Nanobody swaps against a RelE/ParE family toxin

A loop tyrosine lies in the path of both CDR1 and CDR3 of the starting nanobody, at a site that also takes in helices and strands. It belongs to the target, a type II toxin-antitoxin system RelE/ParE family toxin from Selenomonadaceae. Every structure and change in binding described here is computed, and none has been observed at the bench.

Target sequence: MNYSVKLADTAKQDLREIAIRIAQKAKDIEVAKKFVLELREECKELASLPDRGAFPKDRILRSSGYRYIVYKEYIIFYLIDNERHIVNIMSIFNAKKDYFRVMRKYI

Starting nanobody (VHH, 116 residues): EVQLVESGGGLVQAGGSLRLFCAASGFTLSDYPMAWLRQAPGKRREWVALINTESDTEYADSVKDRFTISRDNAKNTVSLQMNSLKPEDTAIYFCARIDSGFRVLWGQGTQVTVSS

Backbone model:
Amino acid sequence: MNYSVKLADTAKQDLREIAIRIAQKAKDIEVAKKFVLELREECKELASLPDRGAFPKDRILRSSGYRYIVYKEYIIFYLIDNERHIVNIMSIFNAKKDYFRVMRKYI
Amino acid sequence: EVQLVESGGGLVQAGGSLRLFCAASGFTLSDYPMAWLRQAPGKRREWVALINTESDTEYADSVKDRFTISRDNAKNTVSLQMNSLKPEDTAIYFCARIDSGFRVLWGQGTQVTVSS
Repeated sequence: MNYSVKLADTAKQDLREIAIRIAQKAKDIEVAKKFVLELREECKELASLPDRGAFPKDRILRSSGYRYIVYKEYIIFYLIDNERHIVNIMSIFNAKKDYFRVMRKYI
Repeated sequence: EVQLVESGGGLVQAGGSLRLFCAASGFTLSDYPMAWLRQAPGKRREWVALINTESDTEYADSVKDRFTISRDNAKNTVSLQMNSLKPEDTAIYFCARIDSGFRVLWGQGTQVTVSS
């Protein structure tokens, strides 16, 4: 049975910011819309195989239950709710452009 | 507006107990992993306790068996029960929403001072 895939408010905000950056760089909002749809389709593939993502090496993220998948230069972090059969997409970011922010410790 | 506000800190004698509270507004606290961190004078901020969205918990070795993290979904709060307090537990304590991205949400902190 498939899990339902939902975007948390944090991931929705991430997608909005990604769309803005792509639209500005391409000077074309349709390029941004197309790429956001690609990201959403990658997230939907977790519905049938929620466990396919990798565990992060960061101890706090791993202990929090986070997993991730990669699409092009983007990392998609998610949590699994096995009781409700939900995959919650929690954050999406460009690993190349957001590298220094990602390397910052939570403490 | 998304916000975390810590409370419950204060001065306590060694061996005593305190309960810290963290109130979340602007989001549903139970949808996110939550943690308590602390920062002692002159030291780096360190994690203390974590509760994930399935209510599994994990503790730093230095506080294990003395501290308990819990969540009250109805009040949208997370709390930290601190027992058998030691002077080395003296720190500013912060509640944090654990974000896998570049954004970390935490409050201003609450001071805990343990006197010998």

Numbering runs sequentially along each chain, without an antibody scheme. Target residues are marked as such, and all swaps are in the binder.

The tyrosine is target Y66, met at the outset by binder P33, I98 and S100. Framework W47 rests against target R59 and I60, and CDR2 covers target S63 and S64. Each mutant is built on and compared with the incumbent, the best design so far, beginning with the starting sequence.

D31->S with Y32->F likely leaves predicted complex formation about the same. In CDR1, D31 only grazes target L79 and M90, and serine still grazes the methionine. Without its hydroxyl, the ring at 32 stays on target M90 but leaves target T10, apparently at little cost. Neither swap is kept.

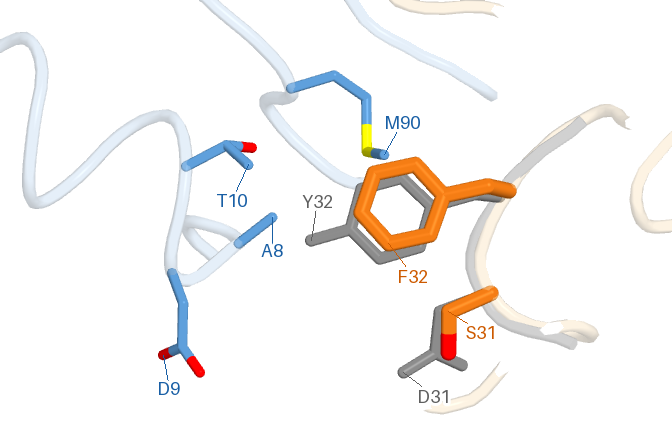
Y32->F and D31->S near target T10 and M90, with old side chains gray, new ones orange and target residues blue. In every panel, a dashed line is a polar contact in that particular model; the text goes by what most predictions agree on, which may be fewer bonds.

If S100->R and V104->A are made in CDR3, the binder is predicted to bind far worse. S100 sits against target Y66 and F77 and hydrogen-bonds to target S91, while V104 leans on target Y106. The mutant cannot be placed reliably. A long, charged arginine may fit poorly among the rings, and alanine offers less nonpolar surface than valine.

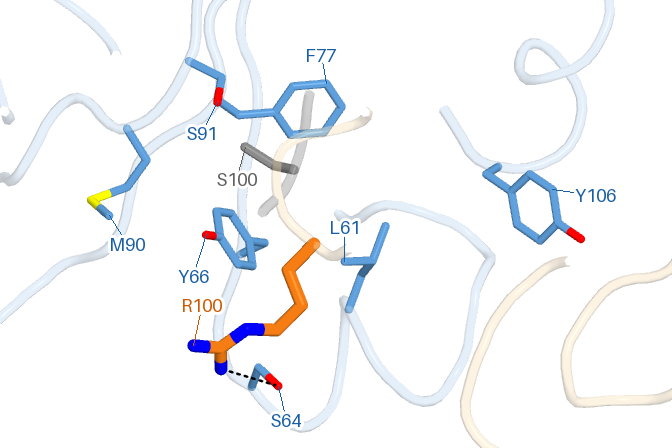
S100->R among target Y66, F77 and S91.

With D31->N, I98->R and D99->G, the modelled interaction is strongly disfavored. In the incumbent's CDR3, I98 contacts target I60 and makes a backbone hydrogen bond to target Y66, and D99 makes one to target Y106. No trustworthy pose emerges. Plausibly arginine spoils a hydrophobic pairing, or glycine loosens the loop.

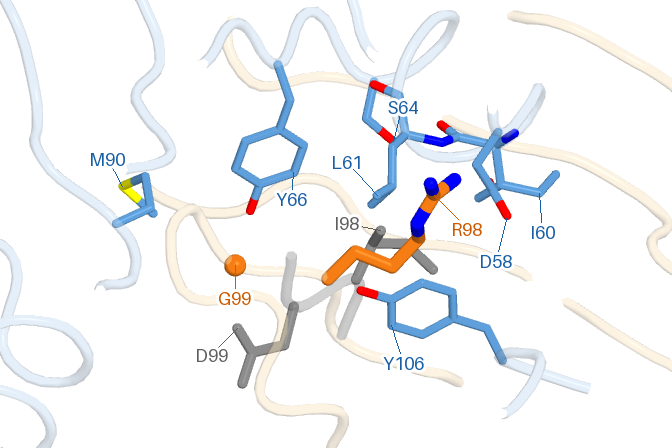
I98->R and D99->G, laid onto the earlier pose, near target I60, Y66 and Y106.

Logged against the incumbent, P33->S with E58->D and S100->D is predicted to be far worse. P33 nestles against target S64, Y66 and L79, and E58 in CDR2 forms a salt bridge with target R59 and a hydrogen bond to target S63. The new contacts are uncertain. Lost proline packing, a shorter reach at 58 and a carboxylate beside target F77 are all possible costs.

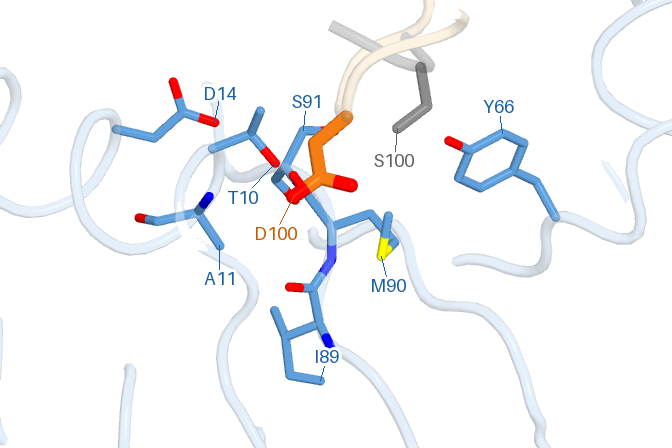
S100->D, laid onto the earlier pose, near target Y66, M90 and S91.

The mutant E54->F, G101->N, F102->Q may well bind far less tightly than the incumbent, by prediction. It removes a CDR2 acid close to the like-charged target D81, but also alters G101, which has a backbone hydrogen bond to target S91, and removes the ring lying on target R101. With no dependable pose, these effects cannot be separated.

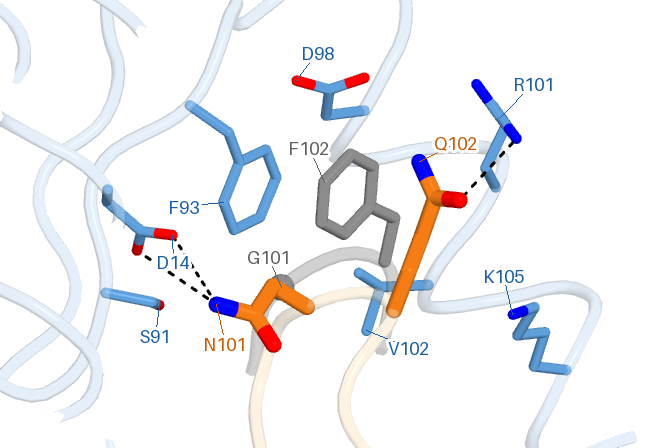
F102->Q and G101->N near target S91, F93 and R101.

I98->W with V104->M likely disfavors complex formation, and by a wide computed margin. Both swaps retain hydrophobic character where the binder meets target I60 and Y106, yet the mutant finds no convincing placement. Shape may matter here, since tryptophan is much bulkier than isoleucine and methionine is longer than valine.

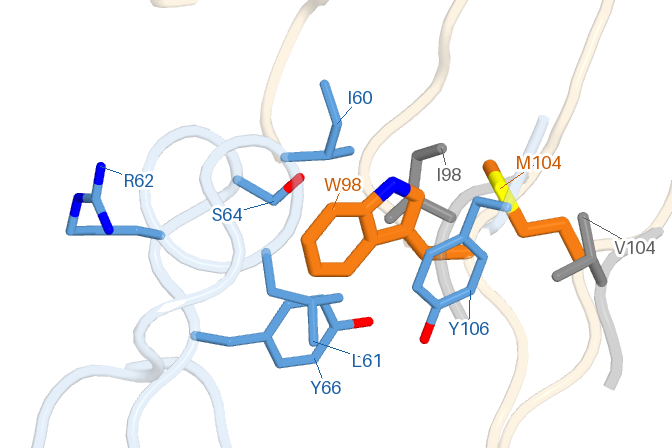
I98->W and V104->M, laid onto the earlier pose, near target I60, Y66 and Y106.

If E54->D and S100->K are made, binding is expected to be far worse. Aspartate keeps the negative charge that lay near target D81, while lysine replaces the small hydroxyl group bonded to target S91. The geometry is unresolved, but charge at 100 again accompanies a large loss, which suggests that this aromatic niche accommodates it poorly.

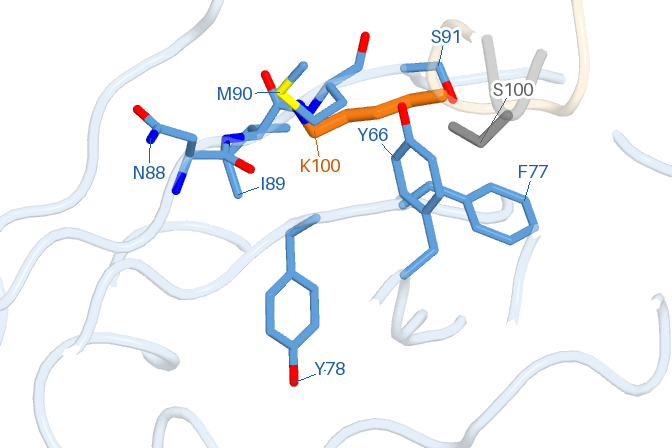
S100->K, laid onto the earlier pose, near target Y66, F77 and S91.

With L50->Y, G101->P and F102->Y, the predicted interaction is heavily disfavored. L50 in CDR2 lies against target S63 and S64, where tyrosine may be too large. Proline restricts the backbone and removes its amide hydrogen at a position that bonded to target S91. No reliable pose tests either idea, or shows how the added hydroxyl at 102 fares.

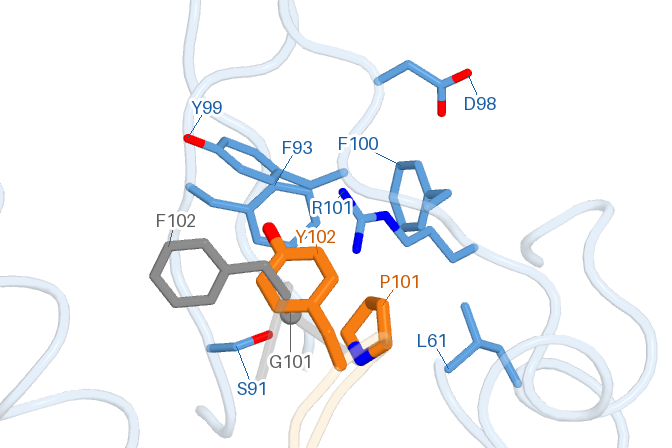
F102->Y and G101->P near target S91, F93 and R101.

The entry for L50->Y, E54->R and G101->M reads far worse than the incumbent in predicted binding. Arginine could in principle pair with target D81, but there is no settled pose to show it. Tyrosine at 50 recurs, consistent with crowding at target S63 and S64, although the loss of glycine at 101 recurs too.

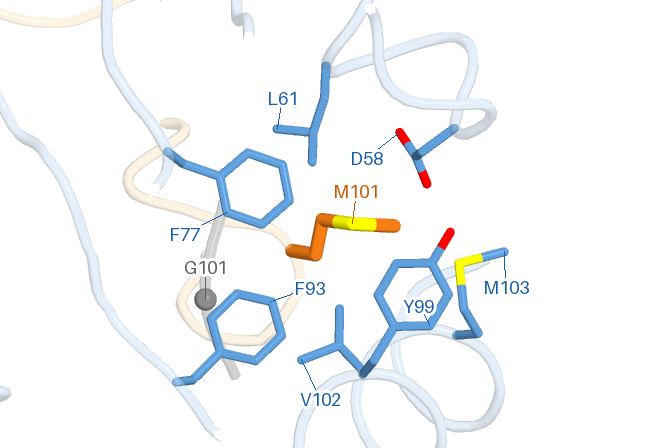
G101->M near target L61, F77, F93 and V102.

As modelled, the mutant D31->N, E54->V, R103->G may well bind as tightly as the incumbent. N31 brushes target M90, and V54 packs against target D81 in place of a repelling charge. In CDR3, losing R103 removes a salt bridge to target D14 and a hydrogen bond to the backbone of target T10. The backbone bonds from D99 and G101 to the target also go. Gains and losses may cancel, or these contacts may matter little. The starting design stays.

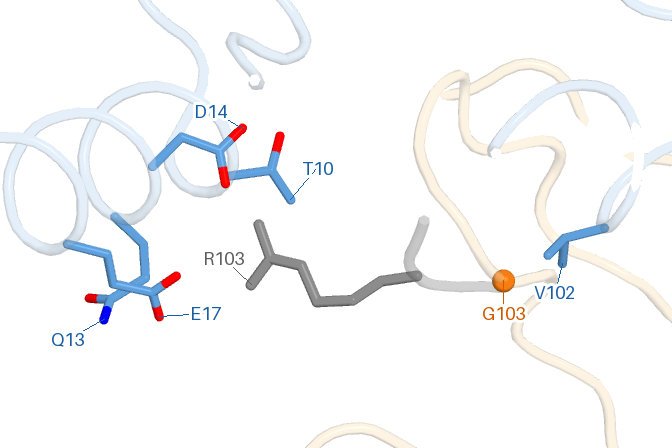
R103->G near target T10 and D14.

D99->F, S100->I and G101->W together likely leave computed complex formation about unchanged. Hydrogen bonds give way to packing: F99 on target T10 and M90, I100 on target L61, F77 and F93, and W101 on target V102. R103 trades its hydrogen bond to target T10 for one to target S91. This stretch can evidently accept bulk in a nonpolar combination, so size alone does not explain the earlier losses. The swaps are not carried forward.

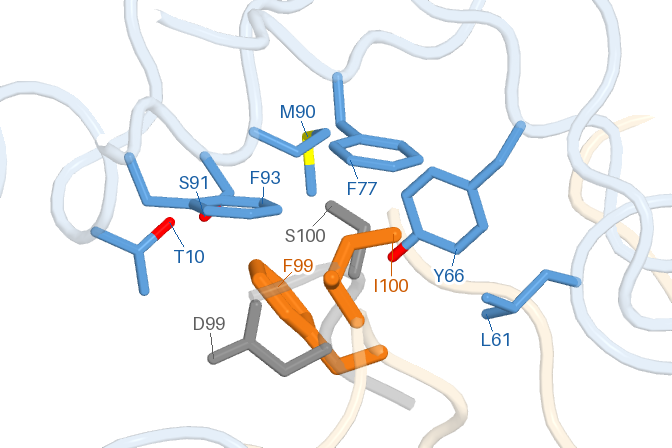
S100->I and D99->F near target T10, L61, F77, M90 and F93.

If Y32->F and N52->K are made, the binder is predicted to bind far better. The local partners are unchanged, with F32 on target T10 and M90 and K52, in CDR2, on target S64. Elsewhere, R97 gains a backbone hydrogen bond to target Y106, and R103 bonds to the backbone of target M90. Y32->F appeared earlier in a neutral pair, which hints at a role for lysine, but neither swap is isolated and their own contacts do not explain the gain. This mutant becomes the incumbent.

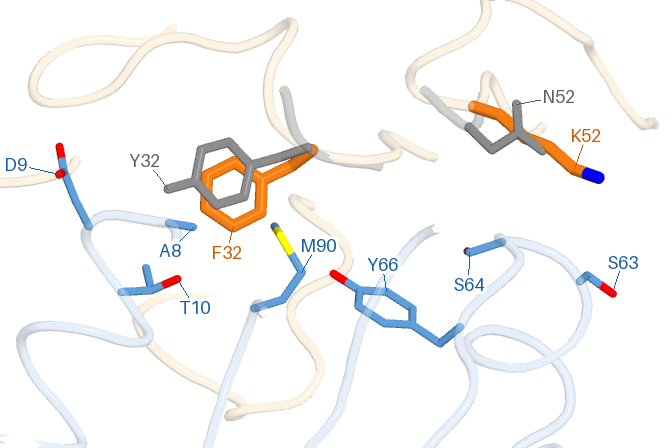
Y32->F and N52->K near target T10, M90 and S64.

With D31->S, L50->G and S100->G added, the modelled interaction is favored. Position 31 still only skims target M90. G50 gives up leucine's contacts with target S63 and S64, while W47 and E58 gain packing on target S63 and K52 reaches target G65. G100 exchanges side-chain packing on target L61, Y66 and F77 for backbone hydrogen bonds to target Y66 and S91. Binder residues 97 to 99 let go of target Y106. Smaller residues may allow a closer seating, though the credit cannot be divided. All three swaps join F32 and K52 in the new incumbent.

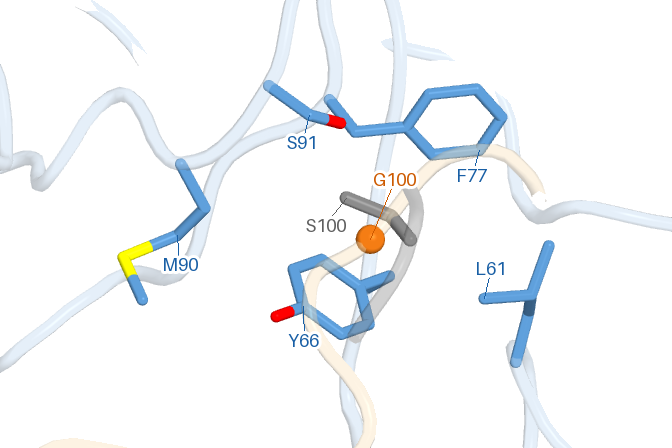
S100->G near target Y66, F77 and S91.

Logged against this incumbent, P33->L with E58->Q and R103->F is predicted to be far worse. The swaps replace the proline fitted against target S64, Y66 and L79, neutralize the glutamate on target S63 and remove the charge paired with target D14. No credible pose results. Since losing R103 was tolerated in an earlier background, the salt bridge may not be the whole explanation.

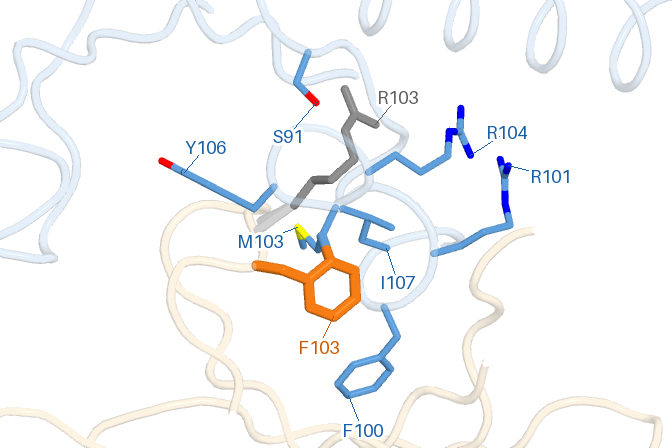
R103->F near target R101, R104 and Y106.

The mutant F32->I, G100->T, R103->Y may well bind far less tightly, according to the prediction. It removes the ring on target T10 and M90 and the partner of target D14, and its placement is uncertain. Threonine might obstruct the backbone approach of position 100 to target Y66 and S91, although isoleucine was accepted there in a different loop sequence.

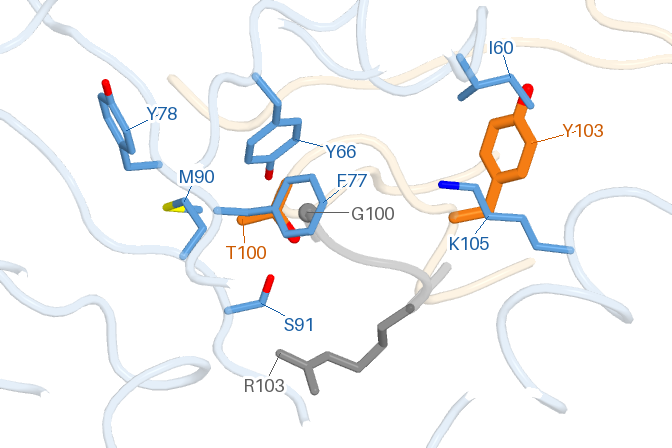
R103->Y and G100->T, laid onto the earlier pose, near target Y66, F77 and S91.

P33->Y, G100->F and F102->L likely disfavor complex formation, with a large predicted loss. Big rings replace compact residues that both touch target Y66, and leucine replaces the phenylalanine that now rests on target F93 and V102. Crowding around the target tyrosine is a reasonable guess, with no firm pose to confirm it.

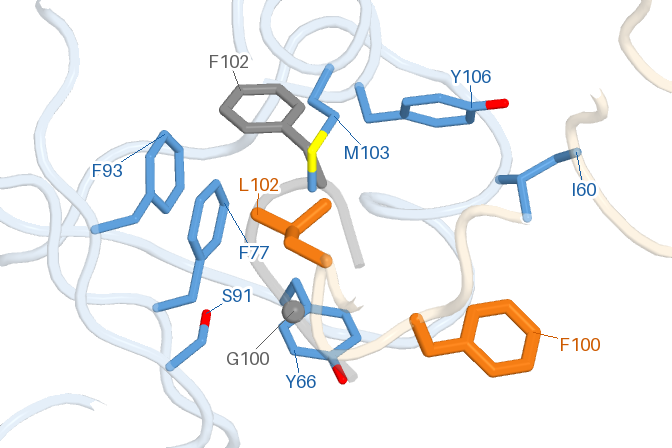
F102->L and G100->F near target Y66, F77 and F93.

If P33->I, D99->F and F102->Y are made, binding is computed to be far worse. D99 now has a backbone hydrogen bond to target Y66, and a hydroxyl at 102 would add polarity beside target F93 and V102. The mutant's contacts are unresolved. D99->F was tolerated in another combination, whereas every mutant lacking P33 has fared badly, so the proline swap is a suspect.

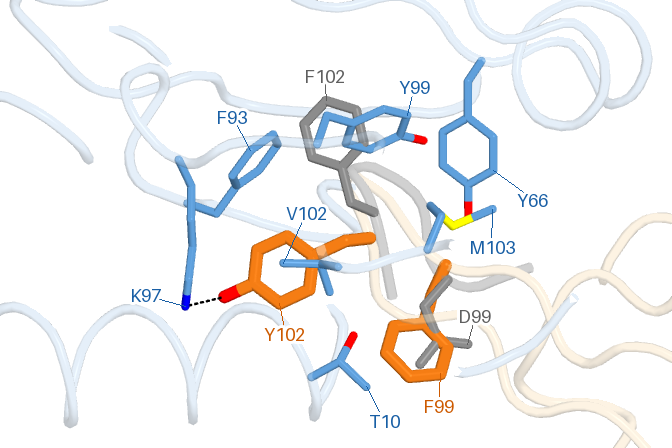
F102->Y and D99->F near target Y66, F93 and V102.

With I98->L, D99->N and R103->N, the predicted interaction is sharply disfavored. I98 fits against target I60, S64 and Y66, and both it and D99 make backbone hydrogen bonds to that tyrosine. Even conservative swaps might shift this segment, and asparagine cannot replace the salt bridge to target D14. The mutant has no clear pose, so the cause stays open.

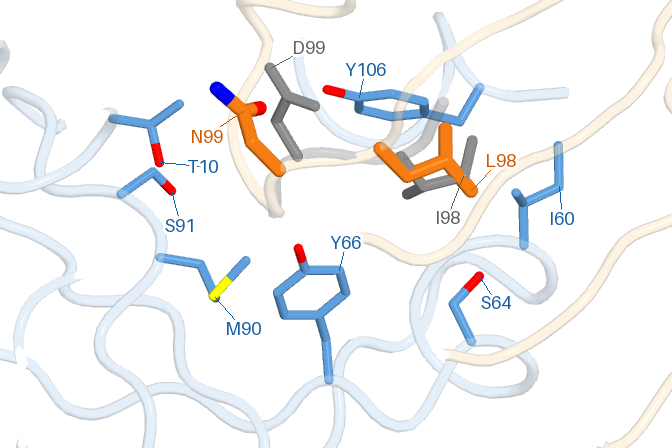
I98->L and D99->N near target I60, S64 and Y66.

The entry for E58->Q with Y59->D reads worse than the incumbent in predicted binding. In CDR2, E58 lies against target S63 and binder Y59 just reaches target R59. Neither replacement holds a lasting contact, so the new aspartate finds no stable salt bridge with that arginine. A loosened edge of the interface may account for the loss.

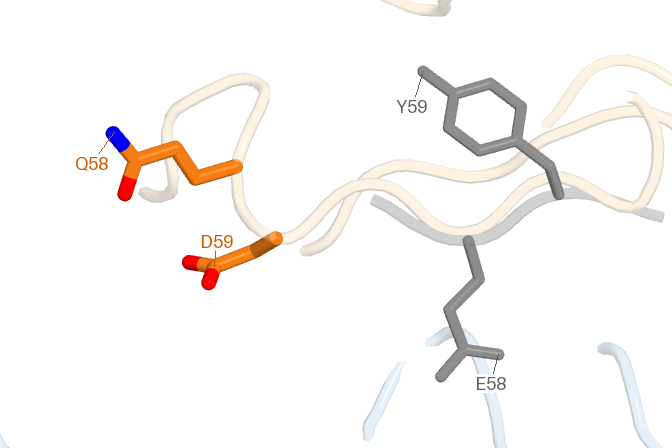
E58->Q and Y59->D, with the old binder laid onto the new pose.

The best design overall carries D31->S, Y32->F, L50->G, N52->K and S100->G. It is predicted to bind far better than the start, and its interface is modelled with confidence.

Final sequence: EVQLVESGGGLVQAGGSLRLFCAASGFTLSSFPMAWLRQAPGKRREWVAGIKTESDTEYADSVKDRFTISRDNAKNTVSLQMNSLKPEDTAIYFCARIDGGFRVLWGQGTQVTVSS

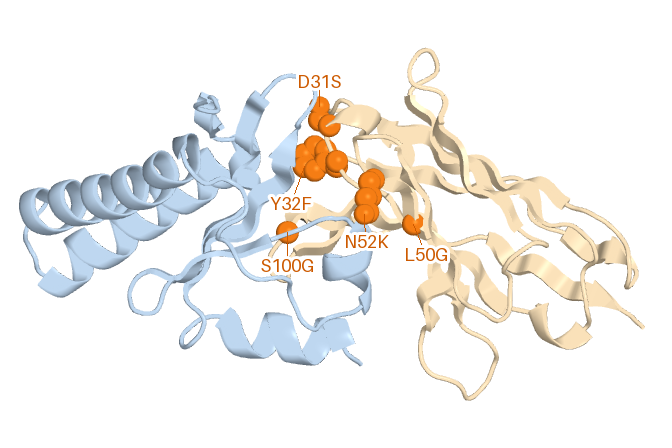
The whole final complex, with the target pale blue, the binder pale orange and side chains that differ from the start as orange spheres.

The predictions favor a binder that fits closely around target Y66. P33 and I98 supply compact nonpolar packing, and residues 98 to 100 supply backbone hydrogen bonds, with G100 also bonding to target S91. Aromatic side chains flank this center: F32 on target T10 and M90, W47 on target R59, I60 and S63, and F102 on target F93 and V102. Along target S63 to G65, the favored combination is glycine at 50, lysine at 52 and glutamate at 58. R103 provides a positive partner for target D14, though an earlier mutant did without it at no clear cost.

The predictions argue against charge at 100, replacing P33 or I98, tyrosine at 50, and exchanging E58 and Y59 for glutamine and aspartate. Nonpolar bulk across 99 to 101 is at best neutral. All of these swaps came in combinations, so the preferences are firmer for the groups than for any single position.